# Fitting a minibinder to an ascorbate-specific EIIA protein

How can a small protein cover exposed hydrophobic side chains while accommodating the charged and polar groups around them? That is the problem at this site on the ascorbate-specific PTS system EIIA component from Lactobacillaceae, where a helical stretch displays leucine, methionine, alanine and valine between aspartates at one end and threonine and glutamine at the other. All structures and outcomes here come from comparing computed models, not from measurement.

Target sequence: MQLLDPGLIQLNVLANDWQSGIRKAAEPLVAQQFITANYPERVIEIAKRDGPYIVIAPQIALSHAAVSDGALKNGLGLTVLAEPVEFGNQANDPVRLIFTLSSVGDDVHLSQMAALVTALQKPGLIAEITKAKDVDEIVNLFK

Starting binder: MASLKYVVRISDNLFFRDGDNILGINARTGKLAKPDGEIVTLTKEELMEYLKENYEPEDVEEAEEEIEEVLSQ

The binder lays its strands against this surface. Its V8, I10, N13, F15, I22 and A33 meet the hydrophobic patch, K31 and I39 meet target D107, and R17 meets target Q121. Each round makes substitutions in the reference, the best design so far, and is judged against it. Residues belong to the binder unless marked as the target's.

## Round 1: F15L + A33G

What happens when F15 shrinks to leucine and A33 to glycine?

Result: The modelled interface deteriorates sharply. In the reference, F15 lies against target L110, M113, A114 and V117, and A33 against target L110. The variant cannot be placed with confidence. Both substitutions remove nonpolar surface, so either could be responsible.

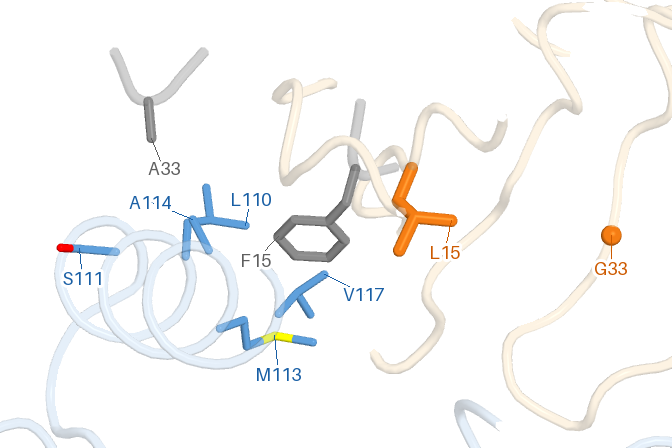
F15L + A33G beside target L110, S111, M113, A114 and V117, with old side chains gray, new ones orange and target residues blue. Each close-up shows one of several predicted models, with close polar atoms joined by dashes; some don't hold up in repeat predictions, and the text doesn't count them.

## Round 2: R17L

How does leucine fare in place of R17, on the second strand?

Result: The substitution is predicted to be very harmful. Arginine rests against target Q121, whereas leucine leaves the binding geometry uncertain. This polar edge may prefer a long, flexible side chain with a charged tip.

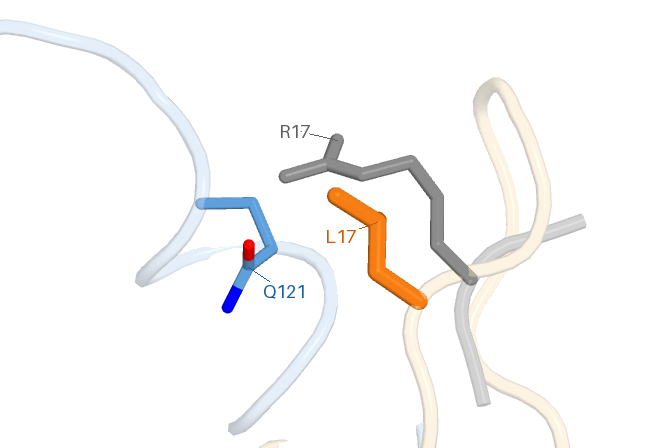
R17L overlaid on the reference pose, near target Q121.

## Round 3: I22N

What if I22, on the third strand, becomes asparagine?

Result: The modelled interface deteriorates. Isoleucine contacts target V117, T118 and Q121, and its backbone hydrogen-bonds to target T118. No dependable arrangement emerges with asparagine. It offers the same backbone groups, so lost hydrophobic packing is the likelier cause.

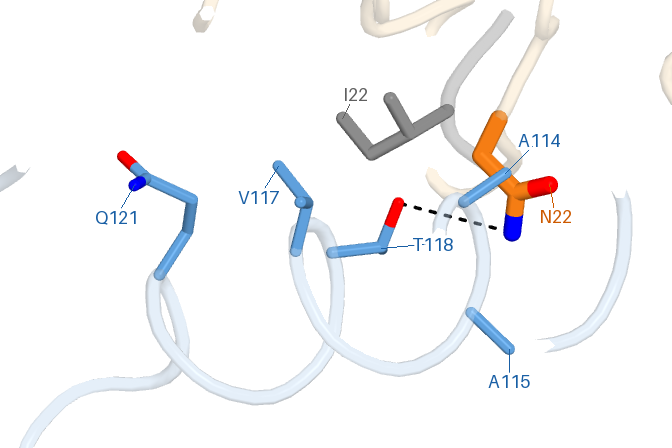
I22N with target A114, A115, V117, T118 and Q121.

## Round 4: R17F + D20P

What do phenylalanine at 17 and proline at 20 do together?

Result: The pair is predicted to be harmful. R17 meets target Q121 and the loop residue D20 grazes target T118, but the variant's contacts are uncertain. The ring may suit the polar edge poorly, or proline may strain the loop.

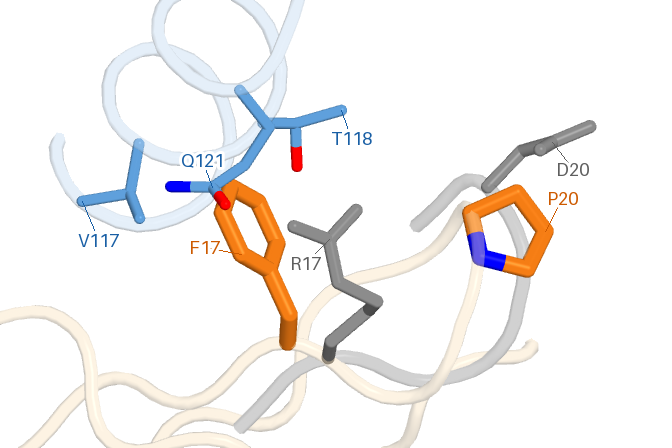
R17F + D20P overlaid on the reference pose, near target V117, T118 and Q121.

## Round 5: L32N

What follows when L32, on the fourth strand, becomes asparagine?

Result: The modelled interface deteriorates greatly, and the binder has no reliable placement. L32 only brushes target L110, so direct contact does not explain the loss. The leucine may help support the binder's own fold.

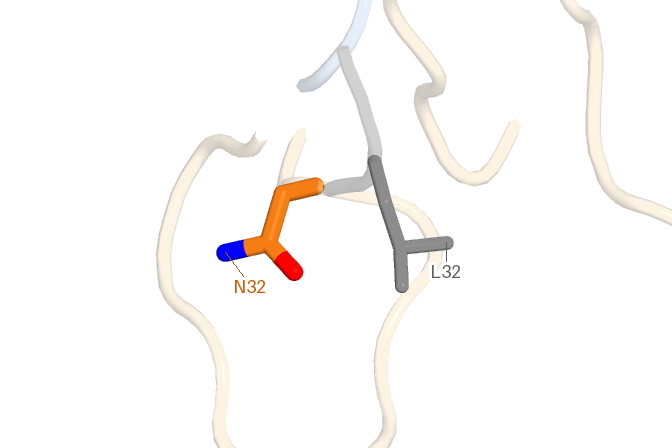
L32N overlaid on the reference pose, with no target residue near enough to draw.

## Round 6: I25V + N26E

How does the third strand take valine at 25 and glutamate at 26?

Result: The combination is predicted to be strongly harmful. Both original residues merely skim target L110, which hardly explains why the docking becomes uncertain. Reduced internal packing and the added negative charge are both possible causes.

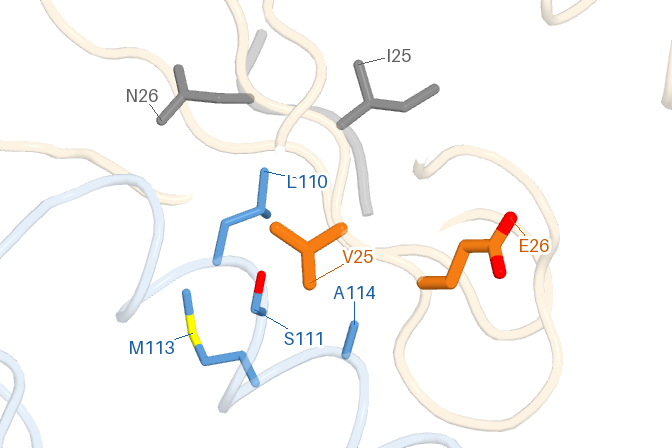
I25V + N26E overlaid on the reference pose, near target L110, S111, M113 and A114.

## Round 7: N13E + G24S

What if N13 becomes glutamate and G24 serine?

Result: The modelled interface deteriorates severely. N13 sits against target L110 and G24 lightly touches it, while the variant has no trustworthy position. A charge beside that leucine could be costly to bury, or serine could crowd the space glycine leaves open.

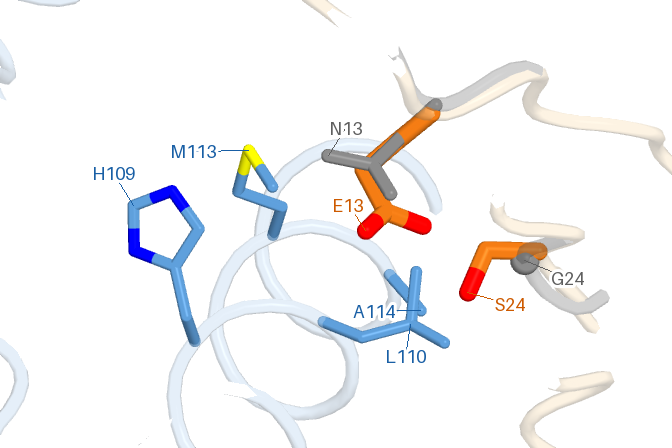
N13E + G24S overlaid on the reference pose, near target H109, L110, M113 and A114.

## Round 8: N13W

How does tryptophan do at position 13, on the second strand?

Result: It is predicted to be very harmful. Asparagine's contact with target L110 gives way to an uncertain complex. Although tryptophan supplies hydrophobic surface, its fused rings may be too large or awkwardly shaped for this spot.

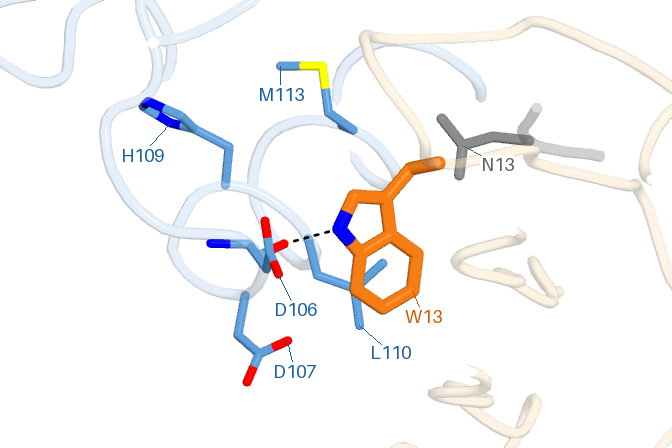
N13W with target D106, D107, H109, L110 and M113.

## Round 9: A33G

What does glycine at 33 do on its own?

Result: The modelled interface deteriorates. Alanine touches target L110, and without its methyl group the binder cannot be placed reliably. Glycine may both remove packing and loosen the fourth strand. The larger loss in round 1 suggests that F15L adds damage there.

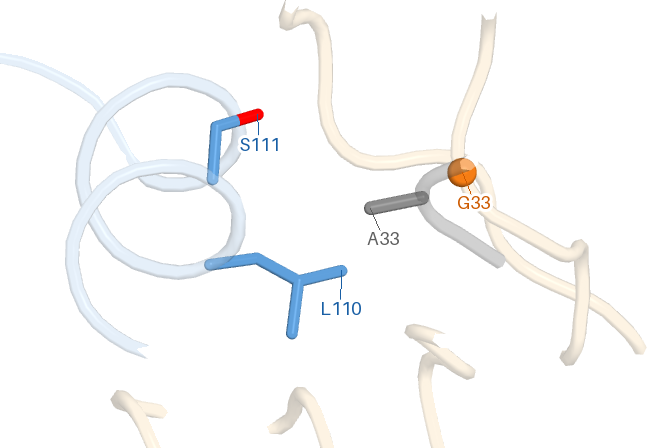
A33G overlaid on the reference pose, near target L110 and S111.

## Round 10: F15N

What is the effect of exchanging F15 for asparagine?

Result: The exchange is predicted to be harmful. Phenylalanine spans target L110, M113, A114 and V117, whereas asparagine yields no convincing arrangement. A short polar amide probably cannot cover that nonpolar surface.

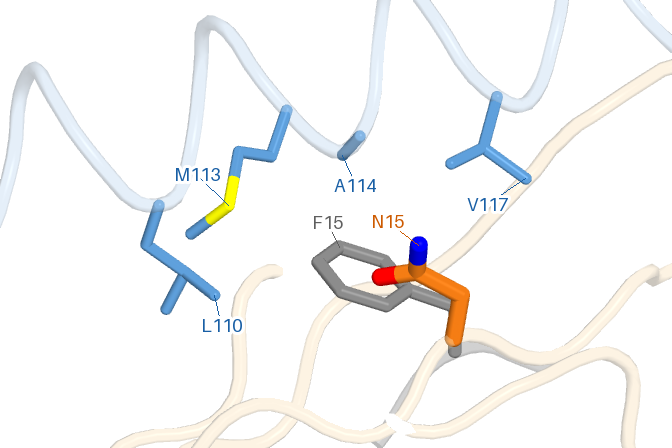
F15N overlaid on the reference pose, near target L110, M113, A114 and V117.

## Round 11: V7N + F15L + L32A

What comes of combining asparagine at 7, leucine at 15 and alanine at 32?

Result: The modelled interface deteriorates steeply, leaving the new contacts unknown. The variant gives up the central F15 ring, along with V7, which grazes target V117 and Q121, and L32, which grazes target L110. Each substitution removes nonpolar bulk, and none can be singled out. The starting design remains the reference.

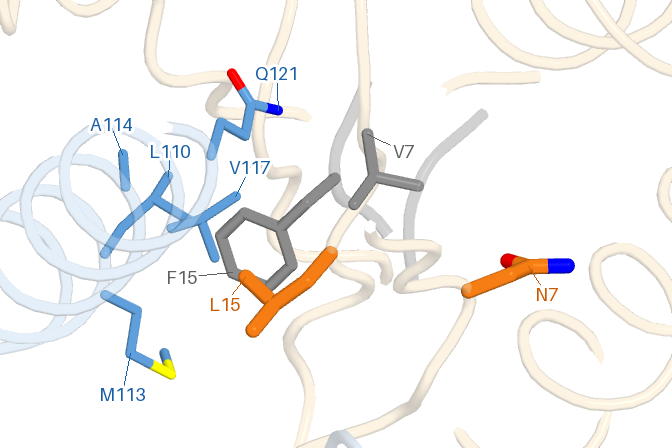
V7N + F15L with target L110, M113, A114, V117 and Q121.

## Round 12: N13F

How does phenylalanine do at position 13?

Result: The modelled interface improves greatly, and N13F is carried forward. Where asparagine meets only target L110, phenylalanine reaches target H109, L110 and M113. Elsewhere, K31 gains contact with target D106 and L110, while I22 loses its packing against target Q121. A single uncharged ring appears to extend the hydrophobic cover beside F15. The contrast with tryptophan suggests that size and shape matter as well as hydrophobicity.

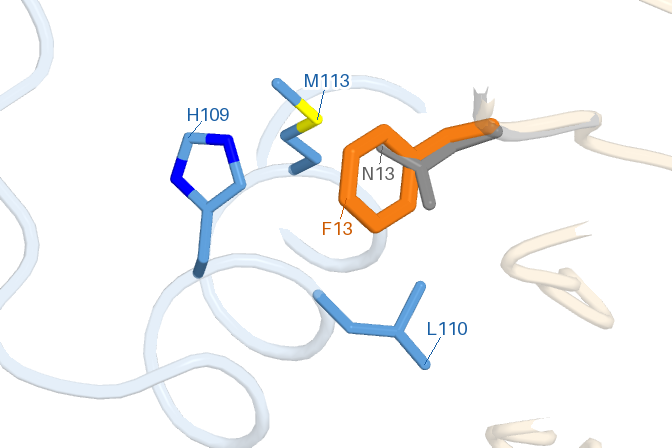
N13F with target H109, L110 and M113.

## Round 13: R17K + K52R

What if R17 becomes lysine while K52, in the binder's first helix, becomes arginine?

Result: The pair is predicted to be helpful and joins the reference. R17 by now only brushes target Q121, as does lysine, and neither residue at 52 makes lasting contact with the target. The contacts do not explain the gain. Unlike leucine and phenylalanine, lysine does preserve the positive charge at 17.

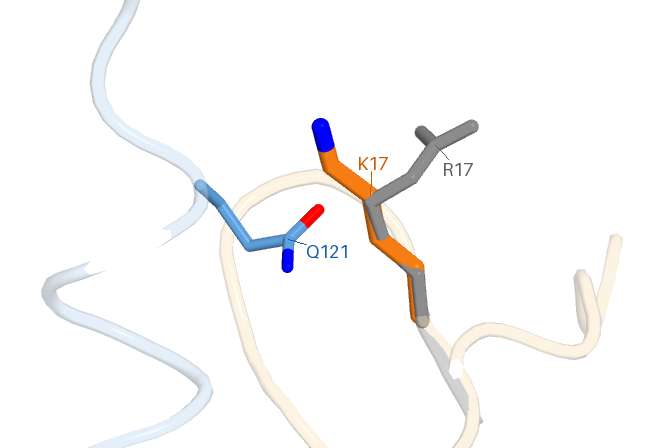
R17K with target Q121.

## Round 14: S11D + P35L

How do two loop substitutions, aspartate at 11 and leucine at 35, affect the design?

Result: The modelled interface deteriorates sharply. In the current reference, S11 hydrogen-bonds to target H64, and P35 has no persistent target contact. The variant's placement is unreliable. Aspartate may disrupt the hydrogen bond, or removing proline may loosen its loop.

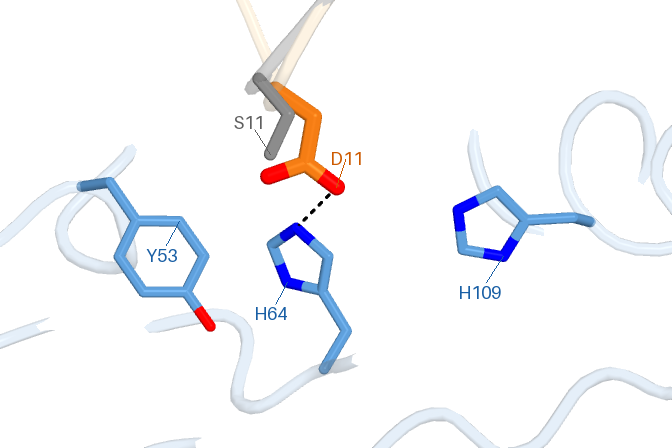
S11D with target Y53, H64 and H109.

## Round 15: F13N + I39P

What happens when position 13 returns to asparagine and I39 becomes proline?

Result: Together they are predicted to be highly harmful. F13 covers target H109, L110 and M113, and I39 rests on target D107, but the variant finds no dependable position. Round 12 suggests that losing the ring is costly. Proline, which lacks a backbone NH, may also disturb the fifth strand.

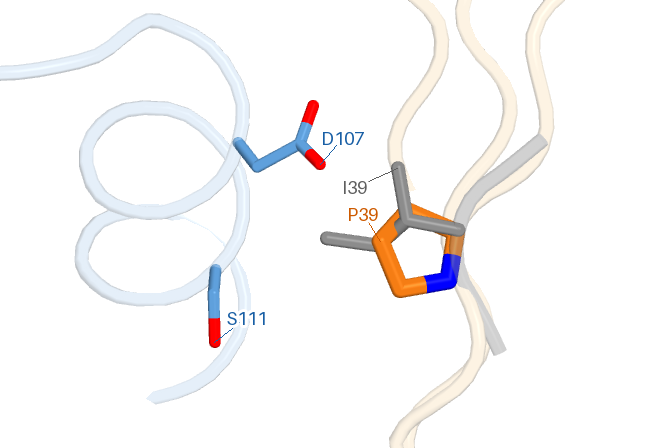
I39P overlaid on the reference pose, near target D107 and S111.

## Round 16: M1P + D18V + A33L

What comes of proline at 1, valine at 18 and leucine at 33?

Result: The modelled interface improves, and all three substitutions are kept. Positions 1 and 18 make no consistent target contact before or after. Leucine at 33 meets target L110, as alanine does, and may fill the space more fully. That would fit the loss with glycine, although this round does not isolate A33L.

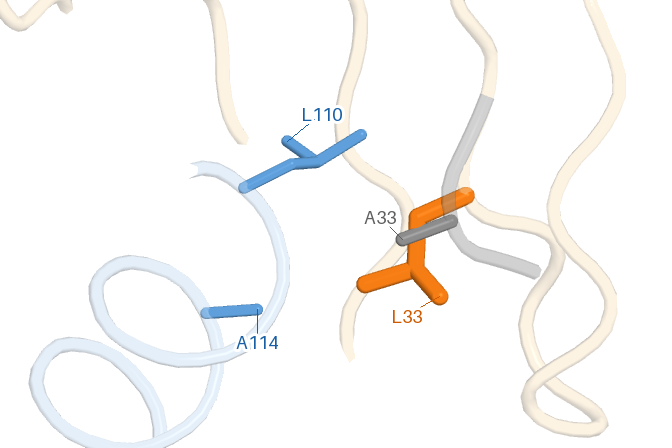
A33L with target L110 and A114.

## Round 17: V8F + S11N

What if V8, on the first strand, becomes phenylalanine and S11 asparagine?

Result: The pair is predicted to be very harmful and is not kept. Phenylalanine contacts target I56 and V117, just as valine does. Asparagine loses serine's hydrogen bond to target H64 and only grazes target Y53 and H64, while I22 loses its packing against target T118. The missing bond may be responsible, or the larger ring may nudge the strands out of position.

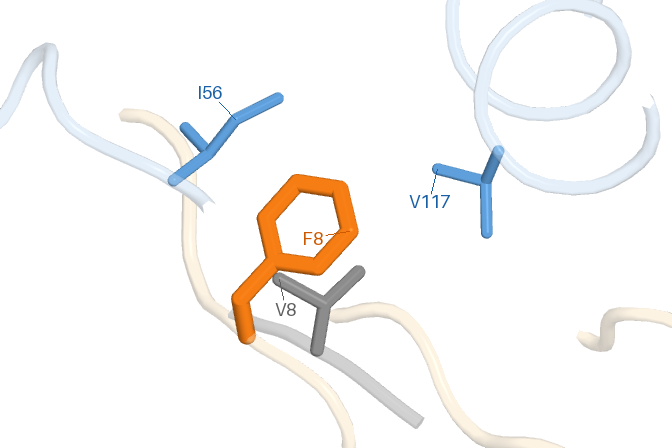
V8F with target I56 and V117.

## The final design

The best design is the reference from round 16, carrying M1P + N13F + R17K + D18V + A33L + K52R. Its interface is confidently predicted and, in the model, greatly improved over the start.

Final sequence: PASLKYVVRISDFLFFKVGDNILGINARTGKLLKPDGEIVTLTKEELMEYLRENYEPEDVEEAEEEIEEVLSQ

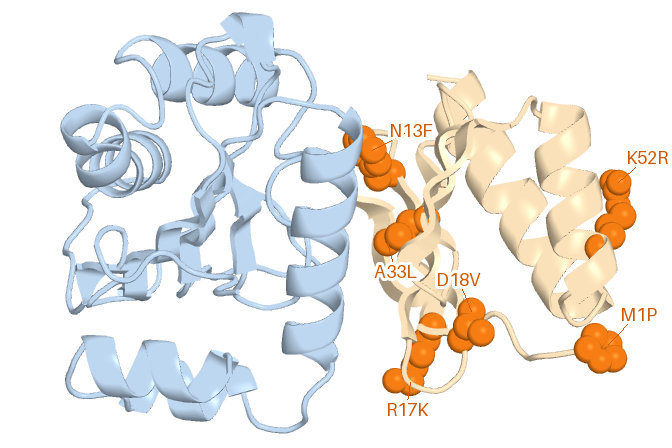
The final complex, with the target pale blue, the binder pale orange and side chains that differ from the start as orange spheres.

## What does this target want from a binder?

The predictions favor well-fitted hydrophobic cover over the target's helical face. Binder F13 lies on target H109, L110 and M113, and F15 continues across target A114 and V117. Aliphatic side chains surround these rings: L33 meets target L110, I22 meets target A114, V117 and T118, and V7 meets target V117 and Q121. V8 and I10 extend the cover to target I56, with I10 also reaching target L62.

At the edges, the favored design keeps polar partners. S11 hydrogen-bonds to target H64, and K31 forms a salt bridge with target D107, which I39 also contacts. A flexible, positively charged residue appears to suit position 17, near target Q121.

The predictions disfavor asparagine at 15, 22 or 32, glycine at 33, leucine at 17 and tryptophan at 13. Replacing S11 or enlarging V8 also looks risky, though neither is tested alone. Even a residue with little target contact, such as L32, can matter greatly to the modelled interface.